# A helical minibinder on the surface of a bacterial ferredoxin

The target is a bacterial ferredoxin, a small iron-sulfur protein that carries electrons. Its site combines short helices and loops, with exposed hydrophobic side chains bordered by charged ones.

Target sequence: MQTIKKQFQVIINYNYCKKCGICSWICPVNAIIEEEFGKPVVPYQEKCTGCLQCERMCPDFAINIKQIDQ

The starting design is a 91-residue minibinder: GPSKALAARNSSRLKIILDNYVKTLIDIFGEDSDKVRDAREFRRLHFKLIDKKVKSKNALDDLHLISDDIVAEMKKYRKDMKEYFKKKRNN

A model of the two together, with the target as the first chain:
């Protein structure tokens, strides 16, 4: 069965990120996970739904969501 | 040019962040709490500062300084916000 599913990439600029932890906590699907000291990592890129909550809560402008063409 | 467009985008993002911060604290502490009252005042002052700095000669740098203020403010309730968002995820 062929599905049309939008896919998204979570892009983190660690030079800007001050490791507040919020983007990992706010992610409703756990695509973004908190390492120690608030550092976000994205082990599950495929879980991202493009909801933009992380981008809209990042005061450092460090995390951005890009839609991937299929 | 591109510098002005980025400053406008960044100013808009900071305002959205401040609005979401106040909404989150309302959900955590209740609208009548002292913490929400203080957060509303913080937002009010920083909206004015953002509007001033987005037009400044060094807008991008000034908005990053405002970003630092906002990060410090949000970290005051880091534990409460962590618990709130984890609970809201329904994990």
């Amino acid at each position: 069965m062929q599905t049309i599913k939008k896919q998204f990439q979570v892009i983190i600029n660690y030079n800007y990120c001050k490791k507040c932890g919020i983007c990992s906590w706010i992610c409703p699907v756990n695509a973004i996970i908190e390492e120690e000291f608030g550092k976000p990592v994205v082990p599950y890129q495929e879980k991202c739904t493009g909801c933009l909550q992380c981008e809209r809560m990042c005061p450092d402008f460090a995390i951005n969501i890009k839609q991937i063409d299929q | 040019g591109p510098s002005k467009a980025l400053a406008a985008r960044n100013s808009s993002r900071l305002k959205i962040i401040l609005d979401n911060y106040v909404k989150t604290l309302i959900d955590i502490f209740g609208e009548d709490s002292d913490k929400v009252r203080d957060a509303r005042e913080f937002r009010r002052l920083h909206f004015k500062l953002i509007d001033k700095k987005v037009k400044s000669k060094n807008a991008l740098d000034d908005l990053h300084l405002i970003s630092d203020d906002i990060v410090a403010e949000m970290k005051k309730y880091r534990k409460d916000m962590k618990e709130y968002f984890k609970k809201k995820r329904n994990n």

Binder helices 1 and 3 flank the target loop bearing P59 and F61, and helix 3 runs on across target I22, W25 and I26. All structures and binding outcomes here come from a structure prediction model rather than from measurement.

## Around the target's P59 loop

The first variant is N10D/S67W. In the starting design, binder N10 rests against target F61, and binder S67 hydrogen-bonds to the backbone of target P59. The pair is expected to hurt binding. No reliable pose emerges, so there are no new contacts to read. Tryptophan may crowd the loop, or aspartate may sit poorly beside an aromatic ring.

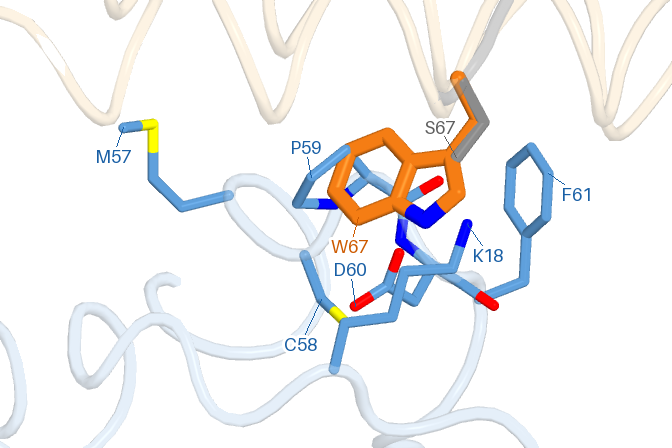
S67W laid onto the earlier pose near target P59, D60 and F61, with the old side chain gray, the new one orange and target residues blue. Throughout, dashed lines are the polar contacts of just the one model drawn; the discussion ignores those that don't recur across predictions.

I16V shortens a binder side chain that only grazes target R56. Predicted binding is essentially unchanged, and the starting design remains the current lead. Valine makes the same glancing contact, so the missing methyl group probably contributes little.

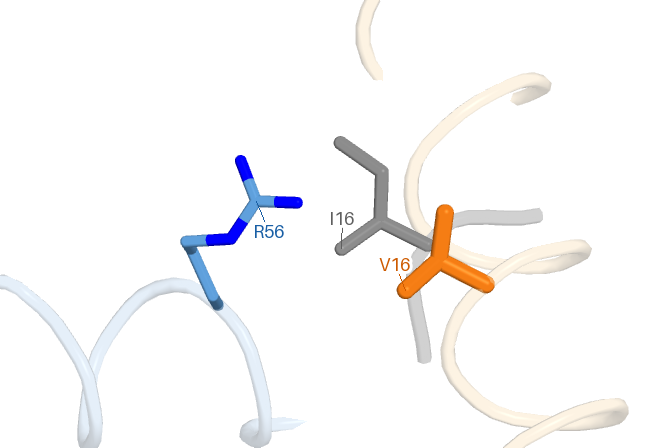
I16V beside target R56.

Next door, I17S replaces an isoleucine that lies against target M57 and P59. The result is a large predicted gain, and this variant becomes the current lead. Serine touches only P59, but its neighbors engage: binder I16 packs against target R56, while binder R13 and N20 hydrogen-bond to the target backbone at I63 and R56, respectively. A smaller side chain probably lets helix 1 settle closer.

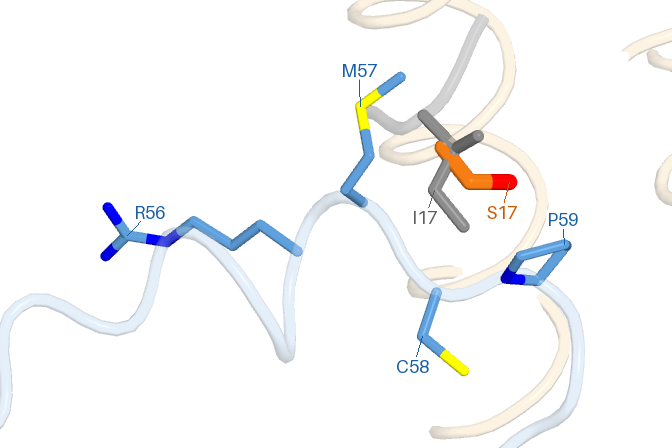
I17S facing the target stretch from R56 to P59.

## The W25 patch and the E55 edge

F85V alters the far end of helix 3, where the phenylalanine covers target I22, W25 and I26. It is expected to hurt badly. Valine still meets W25 and I26 but misses I22. Binder R89 also loses its backbone bond to target S24 and its packing against target N30, although binder R9 gains a bond to target N64. This broad hydrophobic patch seems to need more reach than valine has.

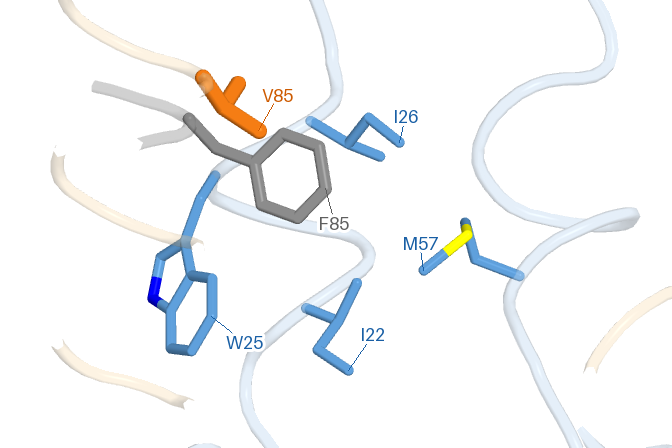
F85V over target I22, W25 and I26.

R13M/L63R changes both contact helices. Binder R13 lies along target E55 and F61 and hydrogen-bonds to target N64 and the I63 backbone, whereas binder L63 just brushes F61. The predicted loss is large. The binder cannot be placed with confidence, and this pair alone does not show which edit is responsible.

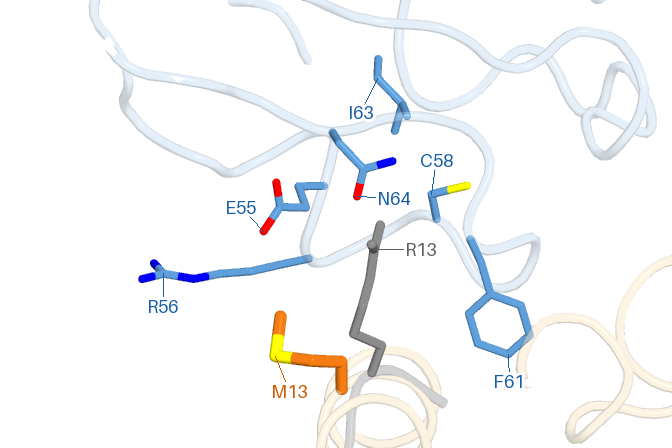
R13M laid onto the earlier pose, near target E55, F61, I63 and N64.

R13M alone replaces the same arginine while leaving binder L63 in place. This too brings a large predicted loss. Methionine preserves the packing against target E55 and F61 but makes neither hydrogen bond. Binder N20 also lets go of the target R56 backbone, though binder S17 picks up backbone bonds nearby. Arginine's polar tip apparently anchors helix 1 in a way that packing cannot.

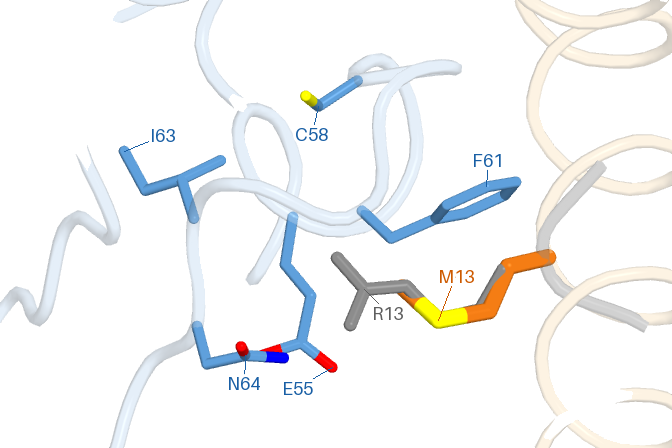
R13M among target E55, F61, I63 and N64.

On helix 3, K82R exchanges a lysine that leans on target W25 and forms a salt bridge with target E34. The prediction hardly moves, so lysine stays. Arginine makes both contacts, as one might expect of another long, positive side chain.

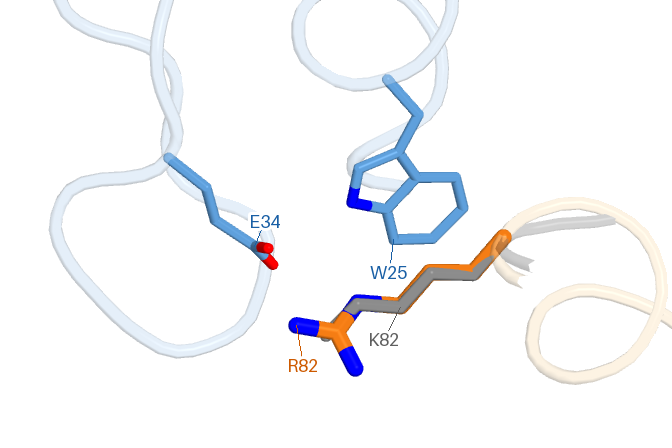
K82R with target W25 and E34.

## Helix 1 beside the target's F61

N10D/L63R puts charges at two binder positions near target F61, which N10 packs against and L63 scarcely reaches. Together they are expected to hurt severely, and no dependable pose results. Charged groups may be costly to bury around that ring, but neither edit is tested alone.

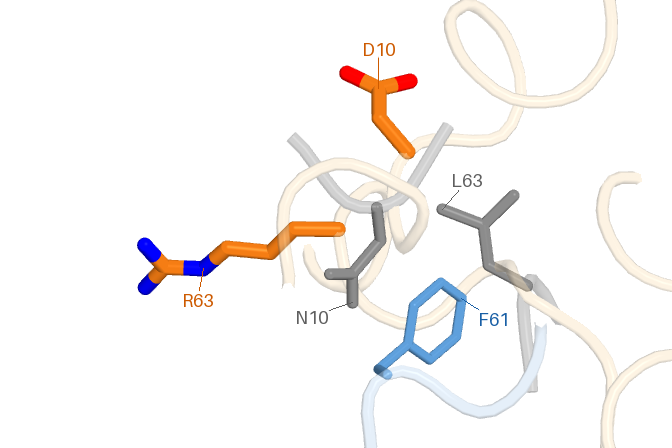
N10D/L63R laid onto the earlier pose around target F61.

R9L/R13A removes two binder arginines: R9 has no consistent partner, while R13 engages target E55, F61, I63 and N64. A large predicted loss follows. Neither new residue holds a steady contact, and the binder's distant K75 and R89 give up contacts too. Losing R13 is the likely cause, given R13M, though R9L may contribute.

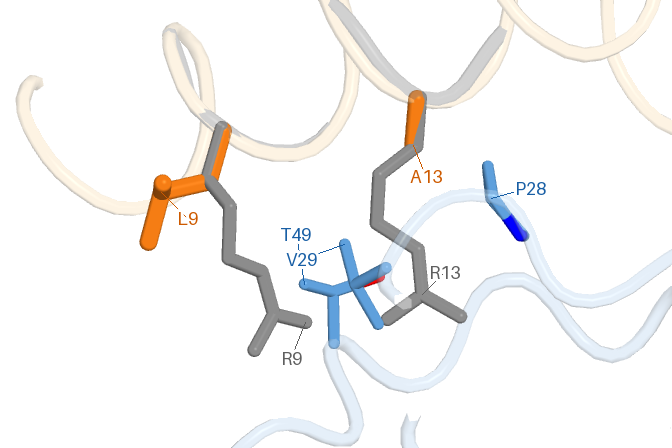
R9L/R13A with the old binder laid onto the new pose, showing target P28, V29 and T49.

## Along helix 3

In K75L/R89K, the outgoing K75 touches target C20 and bonds to the target K18 backbone. Binder R89 bonds to target N30 and the backbone of S24 and W25, and rests on P28 and N30. The pair is expected to help, and both edits join I17S in the current lead. L75 retains only the C20 contact. K89 keeps arginine's hydrogen-bond partners, adds the target C27 backbone and now lies against W25 and C27, while binder R13 gains a bond to the target E55 backbone. Lysine's compact ammonium group may suit the cluster of carbonyls it faces, but the credit cannot be divided between the edits.

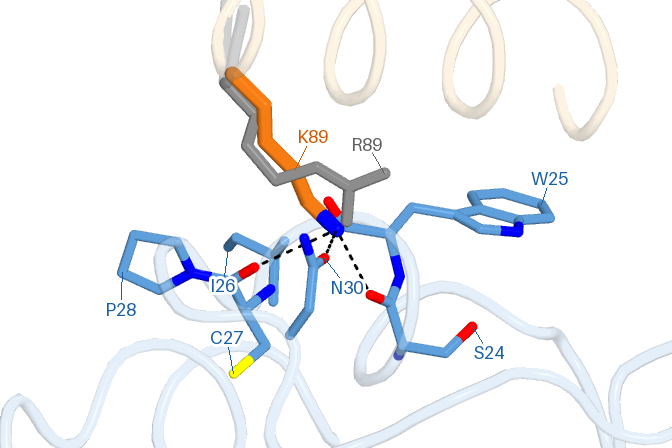
R89K beside target S24, W25, C27 and N30.

L63Y/K89H replaces that lysine along with the binder leucine that skims target F61. The outcome is a predicted loss. Tyrosine does pack against F61, but histidine trades the lysine's network for a backbone bond to target I26 and contact with I26 and P28. The lost hydrogen bonds plausibly outweigh the added aromatic contact.

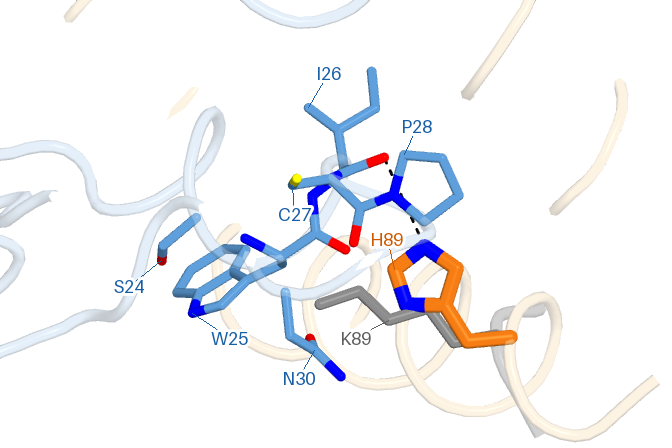
K89H near target W25, I26, P28 and N30.

M74L/K82I edits a methionine lying on target I22 and P59 and the lysine that meets target W25 and E34. This combination is expected to hurt. Both new residues keep the packing partners, but the E34 salt bridge disappears, as does binder R13's bond to the target E55 backbone. Either the lost charge or the fit of the branched side chains could be responsible.

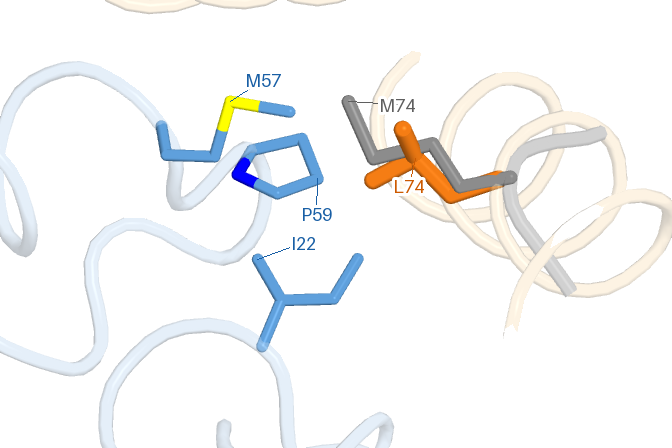
M74L among target I22, M57 and P59.

V71T introduces a hydroxyl where binder valine sits against target K18 and P59. It gives a predicted gain and is carried into the current lead. Threonine stays against K18, leaves P59 and hydrogen-bonds to target D60. Binder S67 loses its bonds to that loop, and binder R13 its bond to the target E55 backbone. Threonine probably suits this charged border by offering a polar partner in nearly valine's shape.

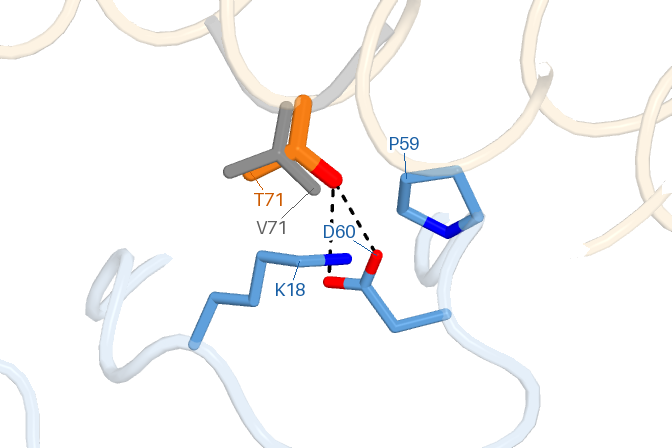
V71T beside target K18, P59 and D60.

R78L removes an arginine that bonds to the target C20 backbone, lies on target W25 and pairs with target E34. Predicted binding stays about level, and the edit is not kept. Leucine nestles against target C20, I22 and W25, while binder L75 loses touch with C20. Hydrophobic packing appears to make up for the polar contacts.

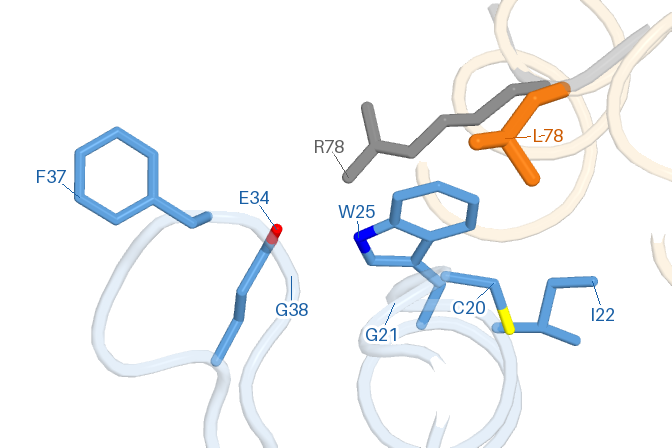
R78L with target C20, I22, W25 and E34.

S67K/K82A changes two binder residues that, in the current lead, simply pack: S67 against target F61 and K82 against target W25. The predicted loss is large. Alanine still touches W25, and K67 forms a salt bridge with target D60 but also approaches the positive target K18. Repulsion or crowding there is a reasonable suspect, although K82A may share the cost.

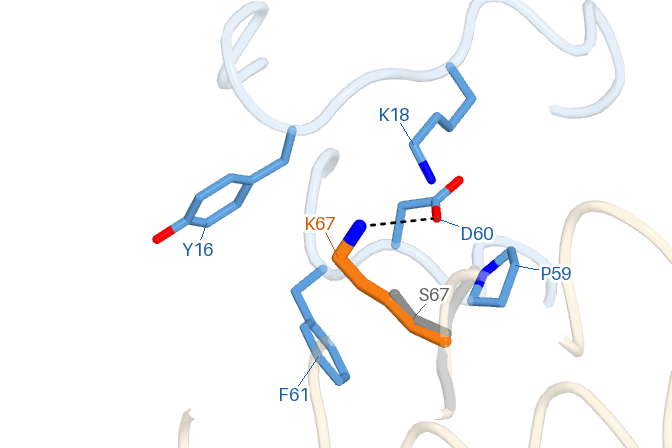
S67K near target K18, D60 and F61.

K82H places a ring where the binder lysine meets target W25. It is expected neither to help nor to hurt, and the current lead stands. Histidine keeps the W25 contact, suggesting that a full positive charge is dispensable here in this design.

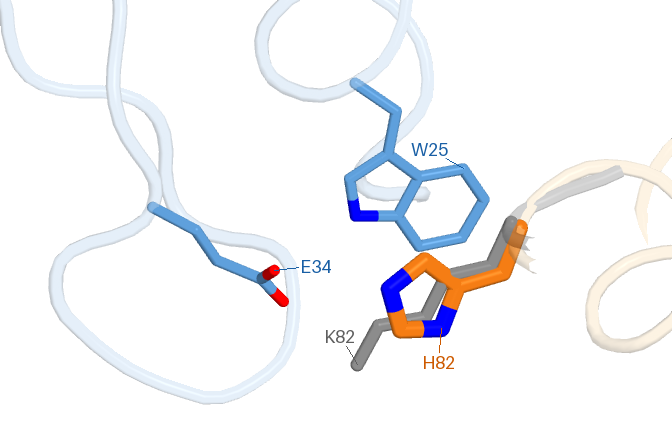
K82H beside target W25 and E34.

## Both sides of the P59 loop

L14F/H64W enlarges binder L14, which touches target P59 and F61, and binder H64, which touches target Y16 and F61. The pair yields a predicted loss. Both rings keep the same partners, but binder S17 shifts from target P59 to M57, and binder N20 loses its bond to the target R56 backbone. Despite new hydrogen bonds from binder S67, the extra bulk may unseat helix 1.

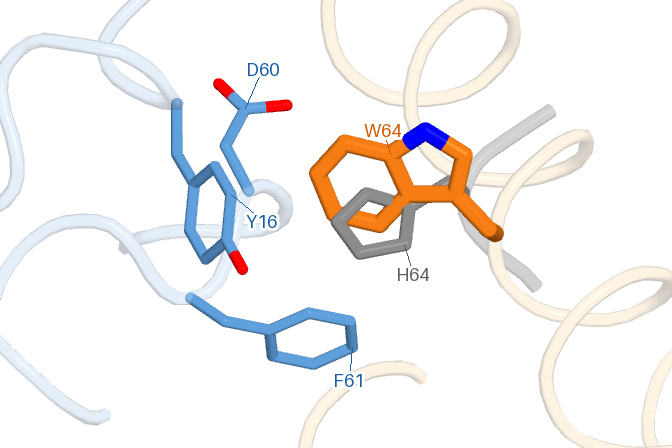
H64W near target Y16, D60 and F61.

S17Q lengthens the binder serine that rests on target P59. It is expected to hurt considerably. Glutamine touches more of the target, spanning M57, C58 and P59 and bonding to the C58 backbone, yet binder L14 comes away from P59. Like the original isoleucine, it probably props the helix off the surface.

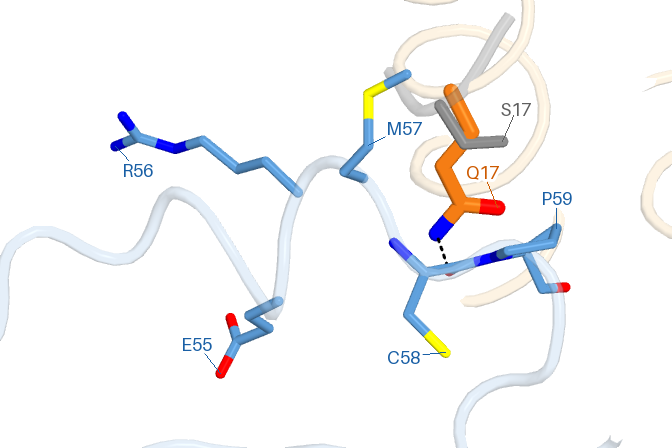
S17Q against target M57, C58 and P59.

S17A/L49E trims that same serine and changes a helix 2 leucine with no lasting target contact. There is no appreciable predicted change, so neither edit is adopted. Alanine still touches target P59, binder E49 finds no steady partner, and binder S67 regains bonds to target D60 and the P59 backbone. Unless the edits offset each other, small size matters more than the hydroxyl at binder position 17.

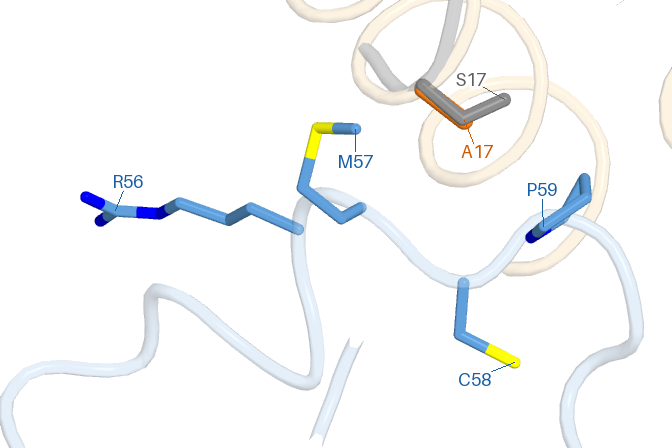
S17A facing target R56, M57, C58 and P59.

## The interface as a whole

The best design carries I17S/V71T/K75L/R89K, a large predicted gain over the start, and its interface is modelled with confidence.

Final sequence: GPSKALAARNSSRLKISLDNYVKTLIDIFGEDSDKVRDAREFRRLHFKLIDKKVKSKNALDDLHLISDDITAEMLKYRKDMKEYFKKKKNN

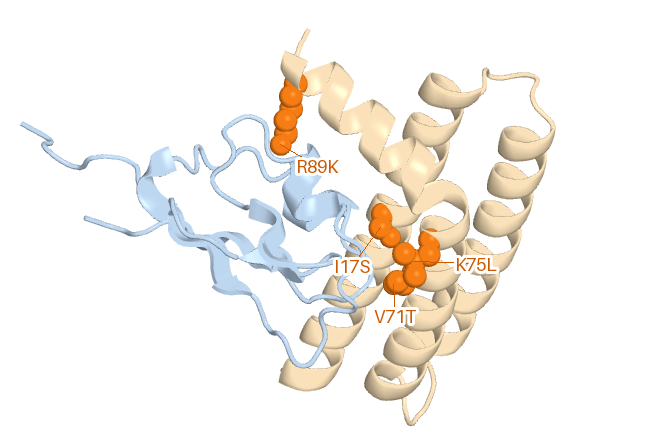
The final complex, with the target pale blue, the binder pale orange and side chains that differ from the start as orange spheres.

On helix 1, the predictions favor a small residue at binder position 17, serine or probably alanine, against target P59. They also favor arginine at binder position 13, where it both packs and hydrogen-bonds to target I63 and N64. On helix 3, they favor threonine at 71 to meet target D60 and phenylalanine at 85 over target W25 and I26. Lysine at binder position 89, facing the target's backbone carbonyls, is favored together with leucine at 75. Binder positions 78 and 82 are more forgiving: the first accepts arginine or leucine, the second lysine, arginine or histidine.

The predictions argue against bulk at binder position 17, a nonpolar residue at 13 and a short side chain at 85. Paired edits also suggest, less directly, avoiding added charge or bulk at binder positions 10, 14, 63, 64 and 67, around target F61. At that loop, a close fit of the whole helix appears to count for more than extra contacts from any one side chain.